Fitting a nanobody to a phosphoribosyltransferase surface

This site poses a problem of mixed chemistry. Aliphatic and aromatic side chains from helices and loops lie beside polar and acidic groups, so a binder must cover greasy surface without stranding groups that would rather face water. The target is a phosphoribosyltransferase from the Parcubacteria group, possibly a single domain of it, and the binder is a nanobody. All structures and binding effects described here come from calculation, not experiment.

Target sequence: MNIQTNRLINSLAKQVIHLEQPIHVLAICSGGKTVGRHIHKYLKNKGIKSSYFEVWTNIVNGKAEVWKSNFKKKHYVGTALIAEDVIWNGGSVNATKKILKQMKSKKPYVAVILDCNHKADFAVFR

Starting nanobody: QVQLQESGGGLVQPGGSLRLSCAASGTFSSFYAMGWYRQAPGKERELVASILLDVFIKYAESVEGRFTISRDNVKNTLYLQMNSLKPEDTAMYYCRDFFSPSWGQGTQVTVSS

This is the structural model for those sequences.
């Protein structure tokens, strides 16, 4: 990861440090893995209770669907923070929100580096 | 202010290839987040590919595997390599800097036998 990429992800991580702990970072893979891992490291270095999970989506009949995730129902306390690198229309994020809602998770927030269509709660570029 | 000029379009047969160029003038720092859009007649402009920091690249499903977005930071130029072109790819193609409020003139791509 180059220095400019680290700076941008640090800028994003600073926007979310105030959220209710523990902060469960859900990376939309594969593109969001780097962003999610970095945010999680940043939170840990600040002493903020957090955890890291991965969500894998695929396109089925033109719609994004979650096919693999290690986020479990027992992690619904605190904040779910969905991390992605770039969001266009938010298909993968919406699919992830559906899974979280089925698990009774509350307050899912979306953090991205590039928000092409104003779909994220936190962004570096809009 | 950033000014963008697209080039490289033209008439090509199905299965052919074209490389689009987008020359940027203005502040170099605005080149972090770029994309290619296209607009077919009677349709809305749609995002085709985006690139962020040369690391985060995304494509529309309809072009994935056929199109490649890239950039040259020395020349401040964004590229779209389009292979295996189909009639459905016929459109005016535009580049965008996600900080820029304006659009360029675009470059026409026509795929026809």

Residues are numbered sequentially along each chain, not by an antibody scheme. At the start, the binder's CDR1 meets target Gln4, Leu114 and Phe125. CDR2 stretches from the helical Thr5 and Leu8 to Trp88, which framework residues also touch, and CDR3 rests on Leu114, Cys116 and Phe125. Each variant is built on the current lead, the best design so far, and compared with it.

Changing serine 30 to proline in CDR1 and phenylalanine 99 to glutamate in CDR3 is predicted to improve binding greatly. Position 30 has no lasting contact in either form, and Glu99 lies against target Phe125 as the phenylalanine did. Proline may stiffen its loop, and glutamate may suit a partly exposed position, but the contacts do not explain the gain or divide the credit. Both substitutions enter the current lead.

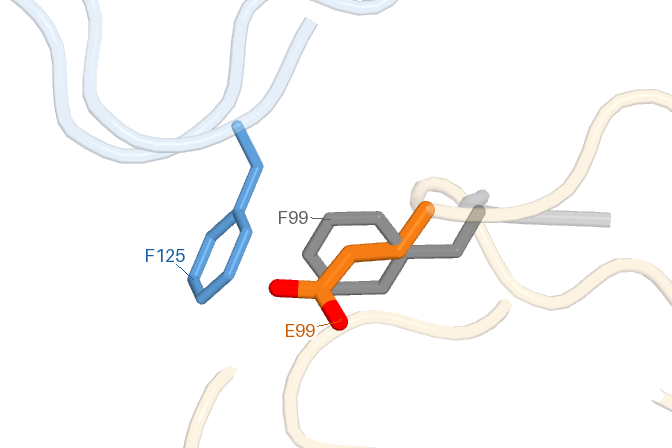
Phenylalanine 99 to glutamate beside target Phe125, with the old side chain gray, the new one orange and target residues blue. Only one of the repeated predictions is pictured each time, with dashes for its possible hydrogen bonds; the description keeps to bonds found in a majority of the models.

Tyrosine 32 to lysine, in CDR1, is predicted to impair binding. The tyrosine touches target Gln4 and Phe125, whereas the lysine settles on neither. Binder Leu53 picks up Gln4, but binder Leu52 loses Val86. The lost packing may account for the cost in this setting, and the tyrosine stays.

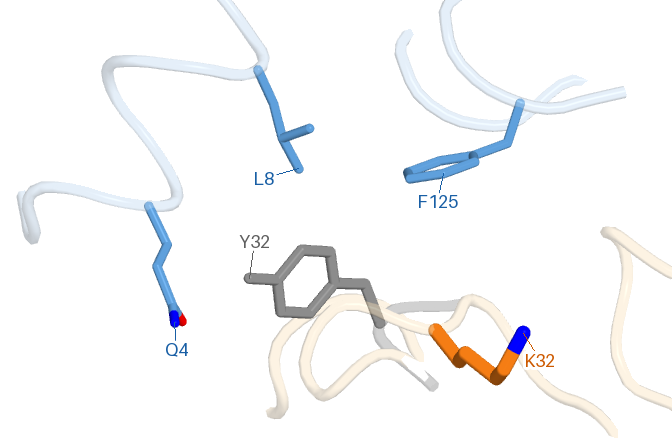
Tyrosine 32 to lysine, with target Gln4, Leu8 and Phe125.

With leucine 52 to valine, in CDR2, the nanobody is more likely to bind, by the model. Valine gives up target Val86 but keeps Ile113, Leu114 and Phe125. Binder Phe56 now reaches Val35 and Ile113, and Leu53 reaches Gln4, although binder Tyr32 loses Gln4 and Ala33 loses Leu114. The shorter side chain plausibly lets its CDR2 neighbors seat better. This variant becomes the current lead.

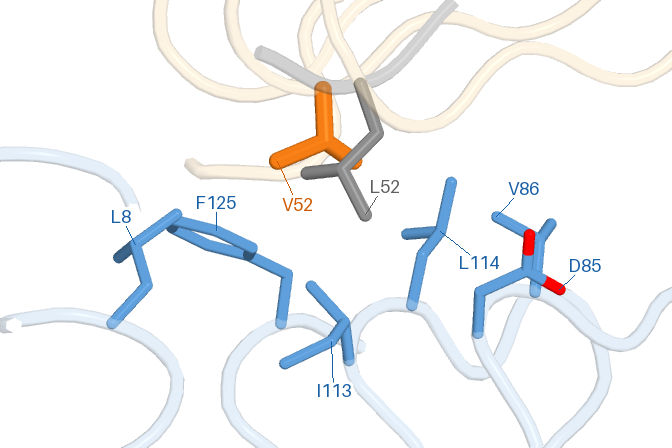
Leucine 52 to valine among target Leu8, Asp85, Val86, Ile113, Leu114 and Phe125.

Pairing tyrosine 32 to lysine with valine 55 to alanine leaves predicted binding about the same. Lys32 now holds the tyrosine's contact with target Phe125, and CDR2 position 55 only grazes Thr5 either way. Lysine's earlier cost may depend on its surroundings, since both position 52 and position 55 differ here. Neither substitution is kept.

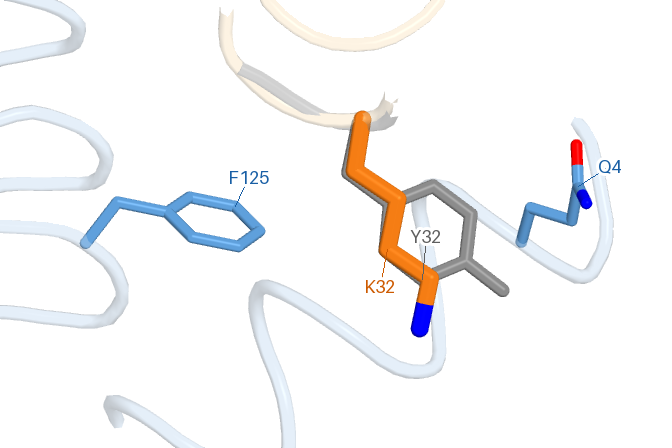
Tyrosine 32 to lysine near target Gln4 and Phe125.

Tyrosine 32 to phenylalanine makes no appreciable difference to predicted binding. With the hydroxyl gone, the ring no longer stays on target Phe125, which suggests that this contact contributes little in the current lead. Tyr32 remains.

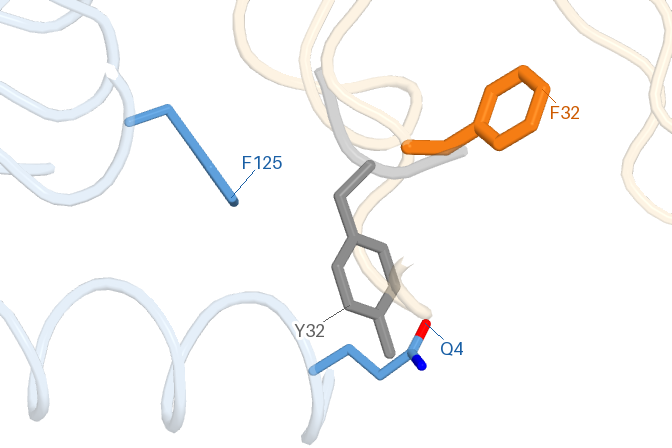
Tyrosine 32 to phenylalanine, shown with target Gln4 and Phe125.

Phenylalanine 56 to asparagine, in CDR2, is predicted to destabilize the complex severely. The ring spans target Thr5, Ile9, Val35, Asp85 and Ile113. Asparagine retains only Asp85, hydrogen bonding to it and to the backbone of target Gly31. The nanobody shifts: its Lys58 forms salt bridges with Glu84 and Asp85, while its Ser50 leaves Trp88 and Val52 leaves Phe125. The new polar bonds apparently cannot repay the lost nonpolar burial, and the variant is dropped.

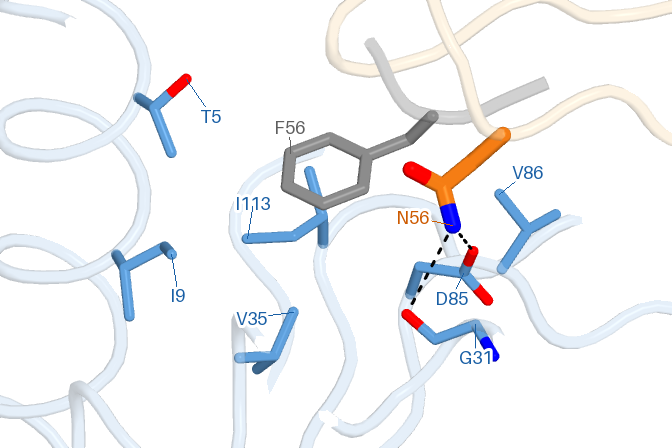
Phenylalanine 56 to asparagine amid target Thr5, Ile9, Gly31, Val35, Asp85, Val86 and Ile113.

A variant with tyrosine 32 to histidine and phenylalanine 56 to aspartate is much less likely to bind, by the model. His32 touches target Leu8 instead of Phe125. Asp56 abandons the ring's hydrophobic contacts and brings a negative charge close to target Asp85. Binder Lys58 pairs with Asp85, but Ser50 and Val52 again lose Trp88 and Phe125. The resemblance to the asparagine variant points to position 56, though histidine may contribute. The current lead stands.

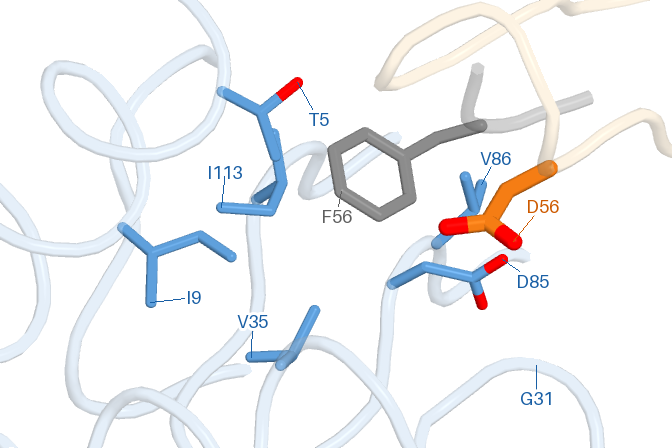
Phenylalanine 56 to aspartate, with target Thr5, Ile9, Gly31, Val35, Asp85, Val86 and Ile113.

Lysine 58 to isoleucine in CDR2, together with glutamate 99 to isoleucine, is predicted to impair binding sharply. Lysine lies along target Val86 and Trp88, but the shorter, branched isoleucine reaches only Val86. Binder Ser50 and Ala60 also lose Trp88, while Arg96 gains a hydrogen bond to the backbone of target Arg126. Since Ile99 still touches Phe125, uncovering the tryptophan seems the likelier cause. Both substitutions are discarded.

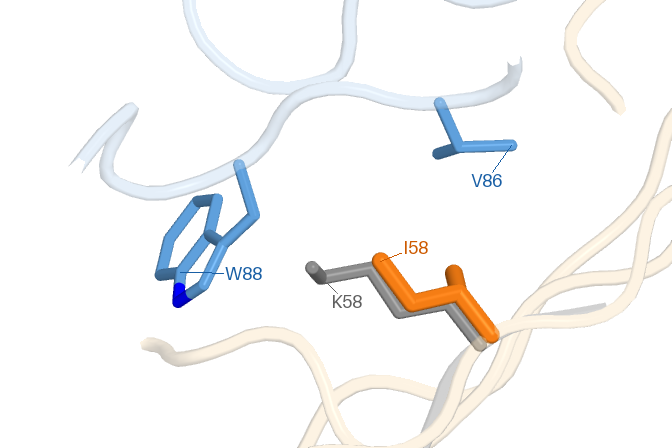
Lysine 58 to isoleucine beside target Val86 and Trp88.

Predicted binding holds roughly steady with tyrosine 32 to aspartate and glutamate 99 to arginine. Both new side chains keep contact with target Phe125. Unless the effects cancel, neither position demands a particular charge. The current lead is unchanged.

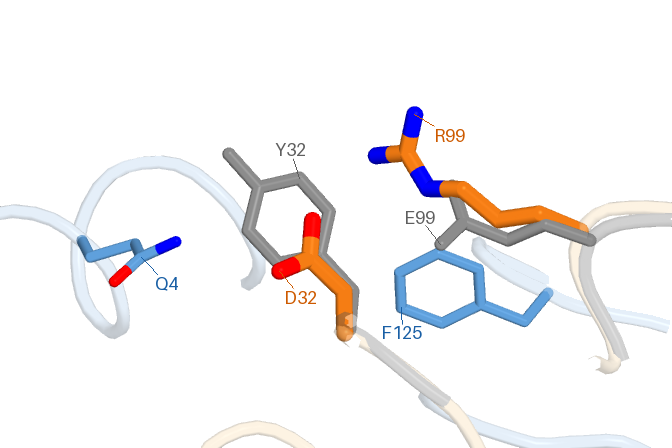
Tyrosine 32 to aspartate and glutamate 99 to arginine, with target Gln4 and Phe125.

Combining lysine 58 to leucine with phenylalanine 98 to glycine, in CDR3, makes the nanobody far less likely to bind, by the model. In the current lead, these residues cover target Val86 and Trp88, and Leu114 and Cys116, respectively. The variant has no reliable placement, so its contacts cannot be read. Disturbing both patches at once may be too much, and it is set aside.

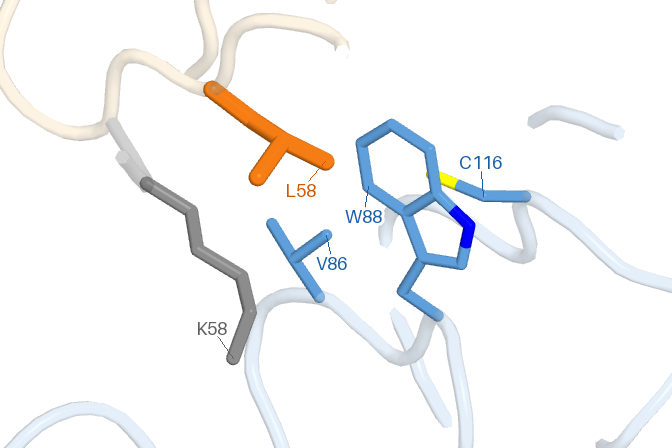
Lysine 58 to leucine, with target Val86, Trp88 and Cys116.

Phenylalanine 98 to glutamate with glutamate 99 to glycine is predicted to destabilize the complex. Glu98 keeps target Leu114 but loses Cys116, and Gly99 scarcely reaches Phe125. Binder Ser50 and Lys58 come away from Trp88, although Tyr37 moves onto it. A carboxylate is probably a poor cover for this nonpolar patch, and glycine may also loosen CDR3. Neither is carried forward.

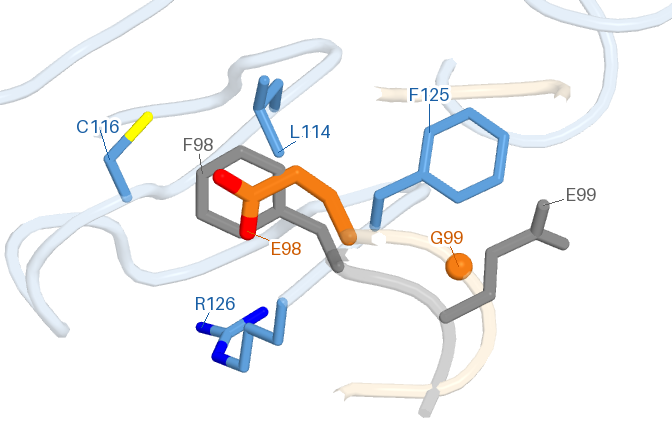
Phenylalanine 98 to glutamate and glutamate 99 to glycine near target Leu114, Cys116, Phe125 and Arg126.

Valine 52 to tyrosine plus phenylalanine 56 to histidine is predicted to impair binding heavily. Tyr52 gains target Leu8 and Val86 but loses Phe125, while His56 merely brushes Thr5. The bulky tyrosine may crowd the loop, and the more polar histidine ring may suit the phenylalanine's hydrophobic site poorly. Val52 and Phe56 stay.

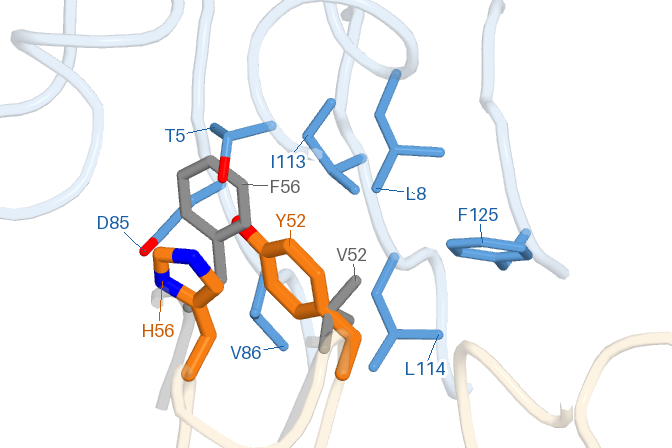
Valine 52 to tyrosine and phenylalanine 56 to histidine among target Thr5, Leu8, Asp85, Val86, Ile113, Leu114 and Phe125.

With leucine 53 to phenylalanine and tyrosine 59 to leucine, both in CDR2, binding is less likely, by the model. Phe53 meets target Gln4 and Leu8 just as leucine does, position 59 remains at the fringe of Trp88, and binder Phe56 adds Leu8. These contacts leave the decline unexplained. The pair is rejected.

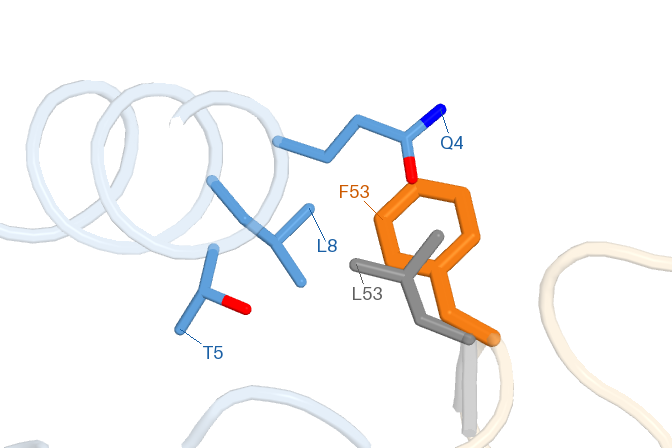
Leucine 53 to phenylalanine against target Gln4, Thr5 and Leu8.

Glutamate 99 to lysine and proline 101 to aspartate, both in CDR3, leave the predicted stability of the complex essentially unchanged. Lys99 still rests on target Phe125, position 101 makes no lasting contact in either form, and binder Tyr32 gains a hydrogen bond to Gln4. Position 99 again appears to tolerate charge reversal. The current lead is retained.

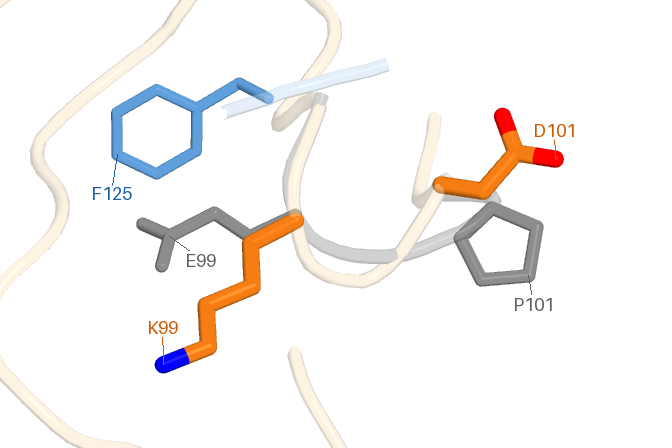
Glutamate 99 to lysine and proline 101 to aspartate, with target Phe125.

Alanine 33 to phenylalanine, in CDR1, is predicted to destabilize the complex drastically. Alanine's methyl group sits against target Phe125, and with a ring in its place the model finds no convincing binding arrangement. There is probably no room for the added bulk, so Ala33 stays.

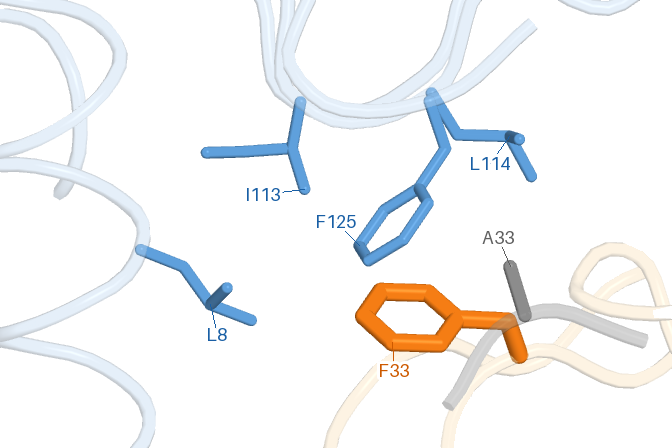
Alanine 33 to phenylalanine, with target Leu8, Ile113, Leu114 and Phe125.

Serine 50 to glycine, in CDR2, has little net effect on predicted binding. Serine packs against target Trp88 and hydrogen bonds to it, whereas glycine only skims Leu114. Binder Lys58 and Ala60 lose Trp88 too, but new hydrogen bonds join binder Tyr32 to Gln4 and Tyr37 to the Cys116 backbone. These may compensate, so losing Trp88 contacts is not always costly. Ser50 is kept.

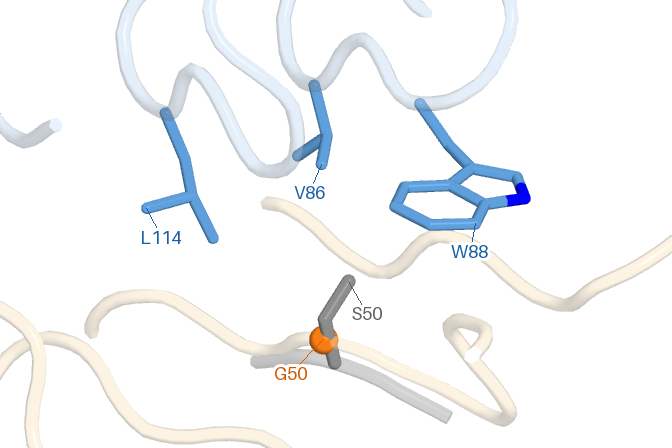
Serine 50 to glycine near target Val86, Trp88 and Leu114.

Leucine 53 to glutamine with lysine 58 to arginine is predicted to impair binding. Gln53 keeps target Leu8 but loses Gln4. Arg58 preserves the packing on Val86 and Trp88, adding salt bridges to Glu84 and Asp85 and a hydrogen bond to the Val86 backbone. The cost of stripping water from these charges, or of placing glutamine against Leu8, may outweigh the new bonds. Neither substitution is adopted.

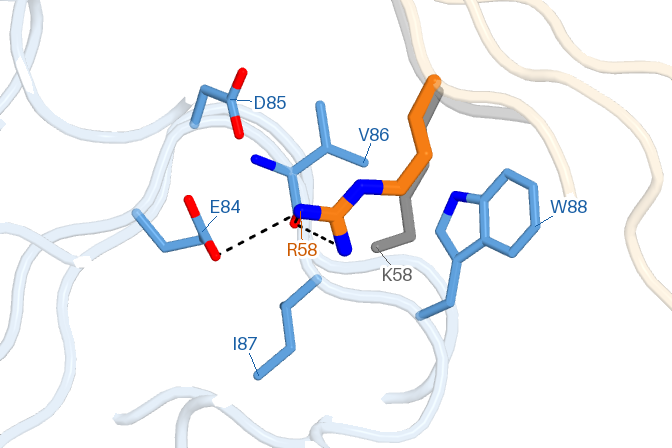
Lysine 58 to arginine beside target Glu84, Asp85, Val86, Ile87 and Trp88.

The best design overall therefore carries serine 30 to proline, leucine 52 to valine and phenylalanine 99 to glutamate. It is predicted to bind far better than the starting nanobody, with a confidently modelled interface.

Final nanobody: QVQLQESGGGLVQPGGSLRLSCAASGTFSPFYAMGWYRQAPGKERELVASIVLDVFIKYAESVEGRFTISRDNVKNTLYLQMNSLKPEDTAMYYCRDFESPSWGQGTQVTVSS

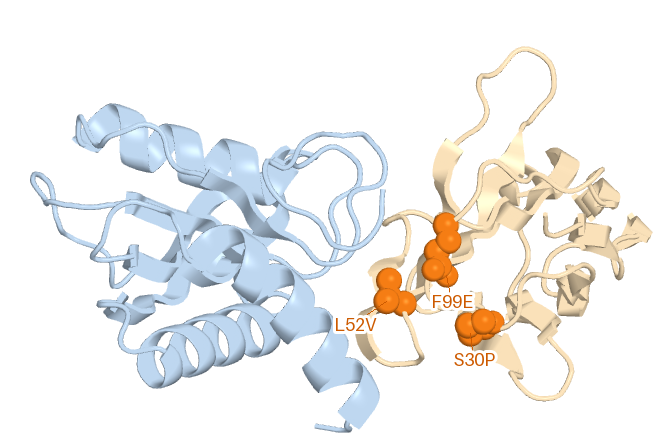
The whole final complex, with the target pale blue, the binder pale orange and the side chains that differ from the start as orange spheres.

The predictions favor a closely fitted, largely nonpolar interface centered on CDR2. They call for phenylalanine at binder position 56 against target Ile9, Val35 and Ile113, a compact valine at 52 against Ile113, Leu114 and Phe125, and a small residue at 33. They also favor Leu53 on target Leu8, Lys58 along Val86 and Trp88, and Phe98 over Leu114 and Cys116, though these positions were changed only alongside others. Binder Leu47, Ser50 and Ala60 complete the cover of Trp88, with the serine's hydrogen bond apparently replaceable. Positions 32 and 99 are more permissive and can often take a charge. What the predictions discourage is bulk at 33 and probably 52, polar or acidic residues at 56, and trading nonpolar packing for hydrogen bonds or salt bridges around target Glu84 and Asp85.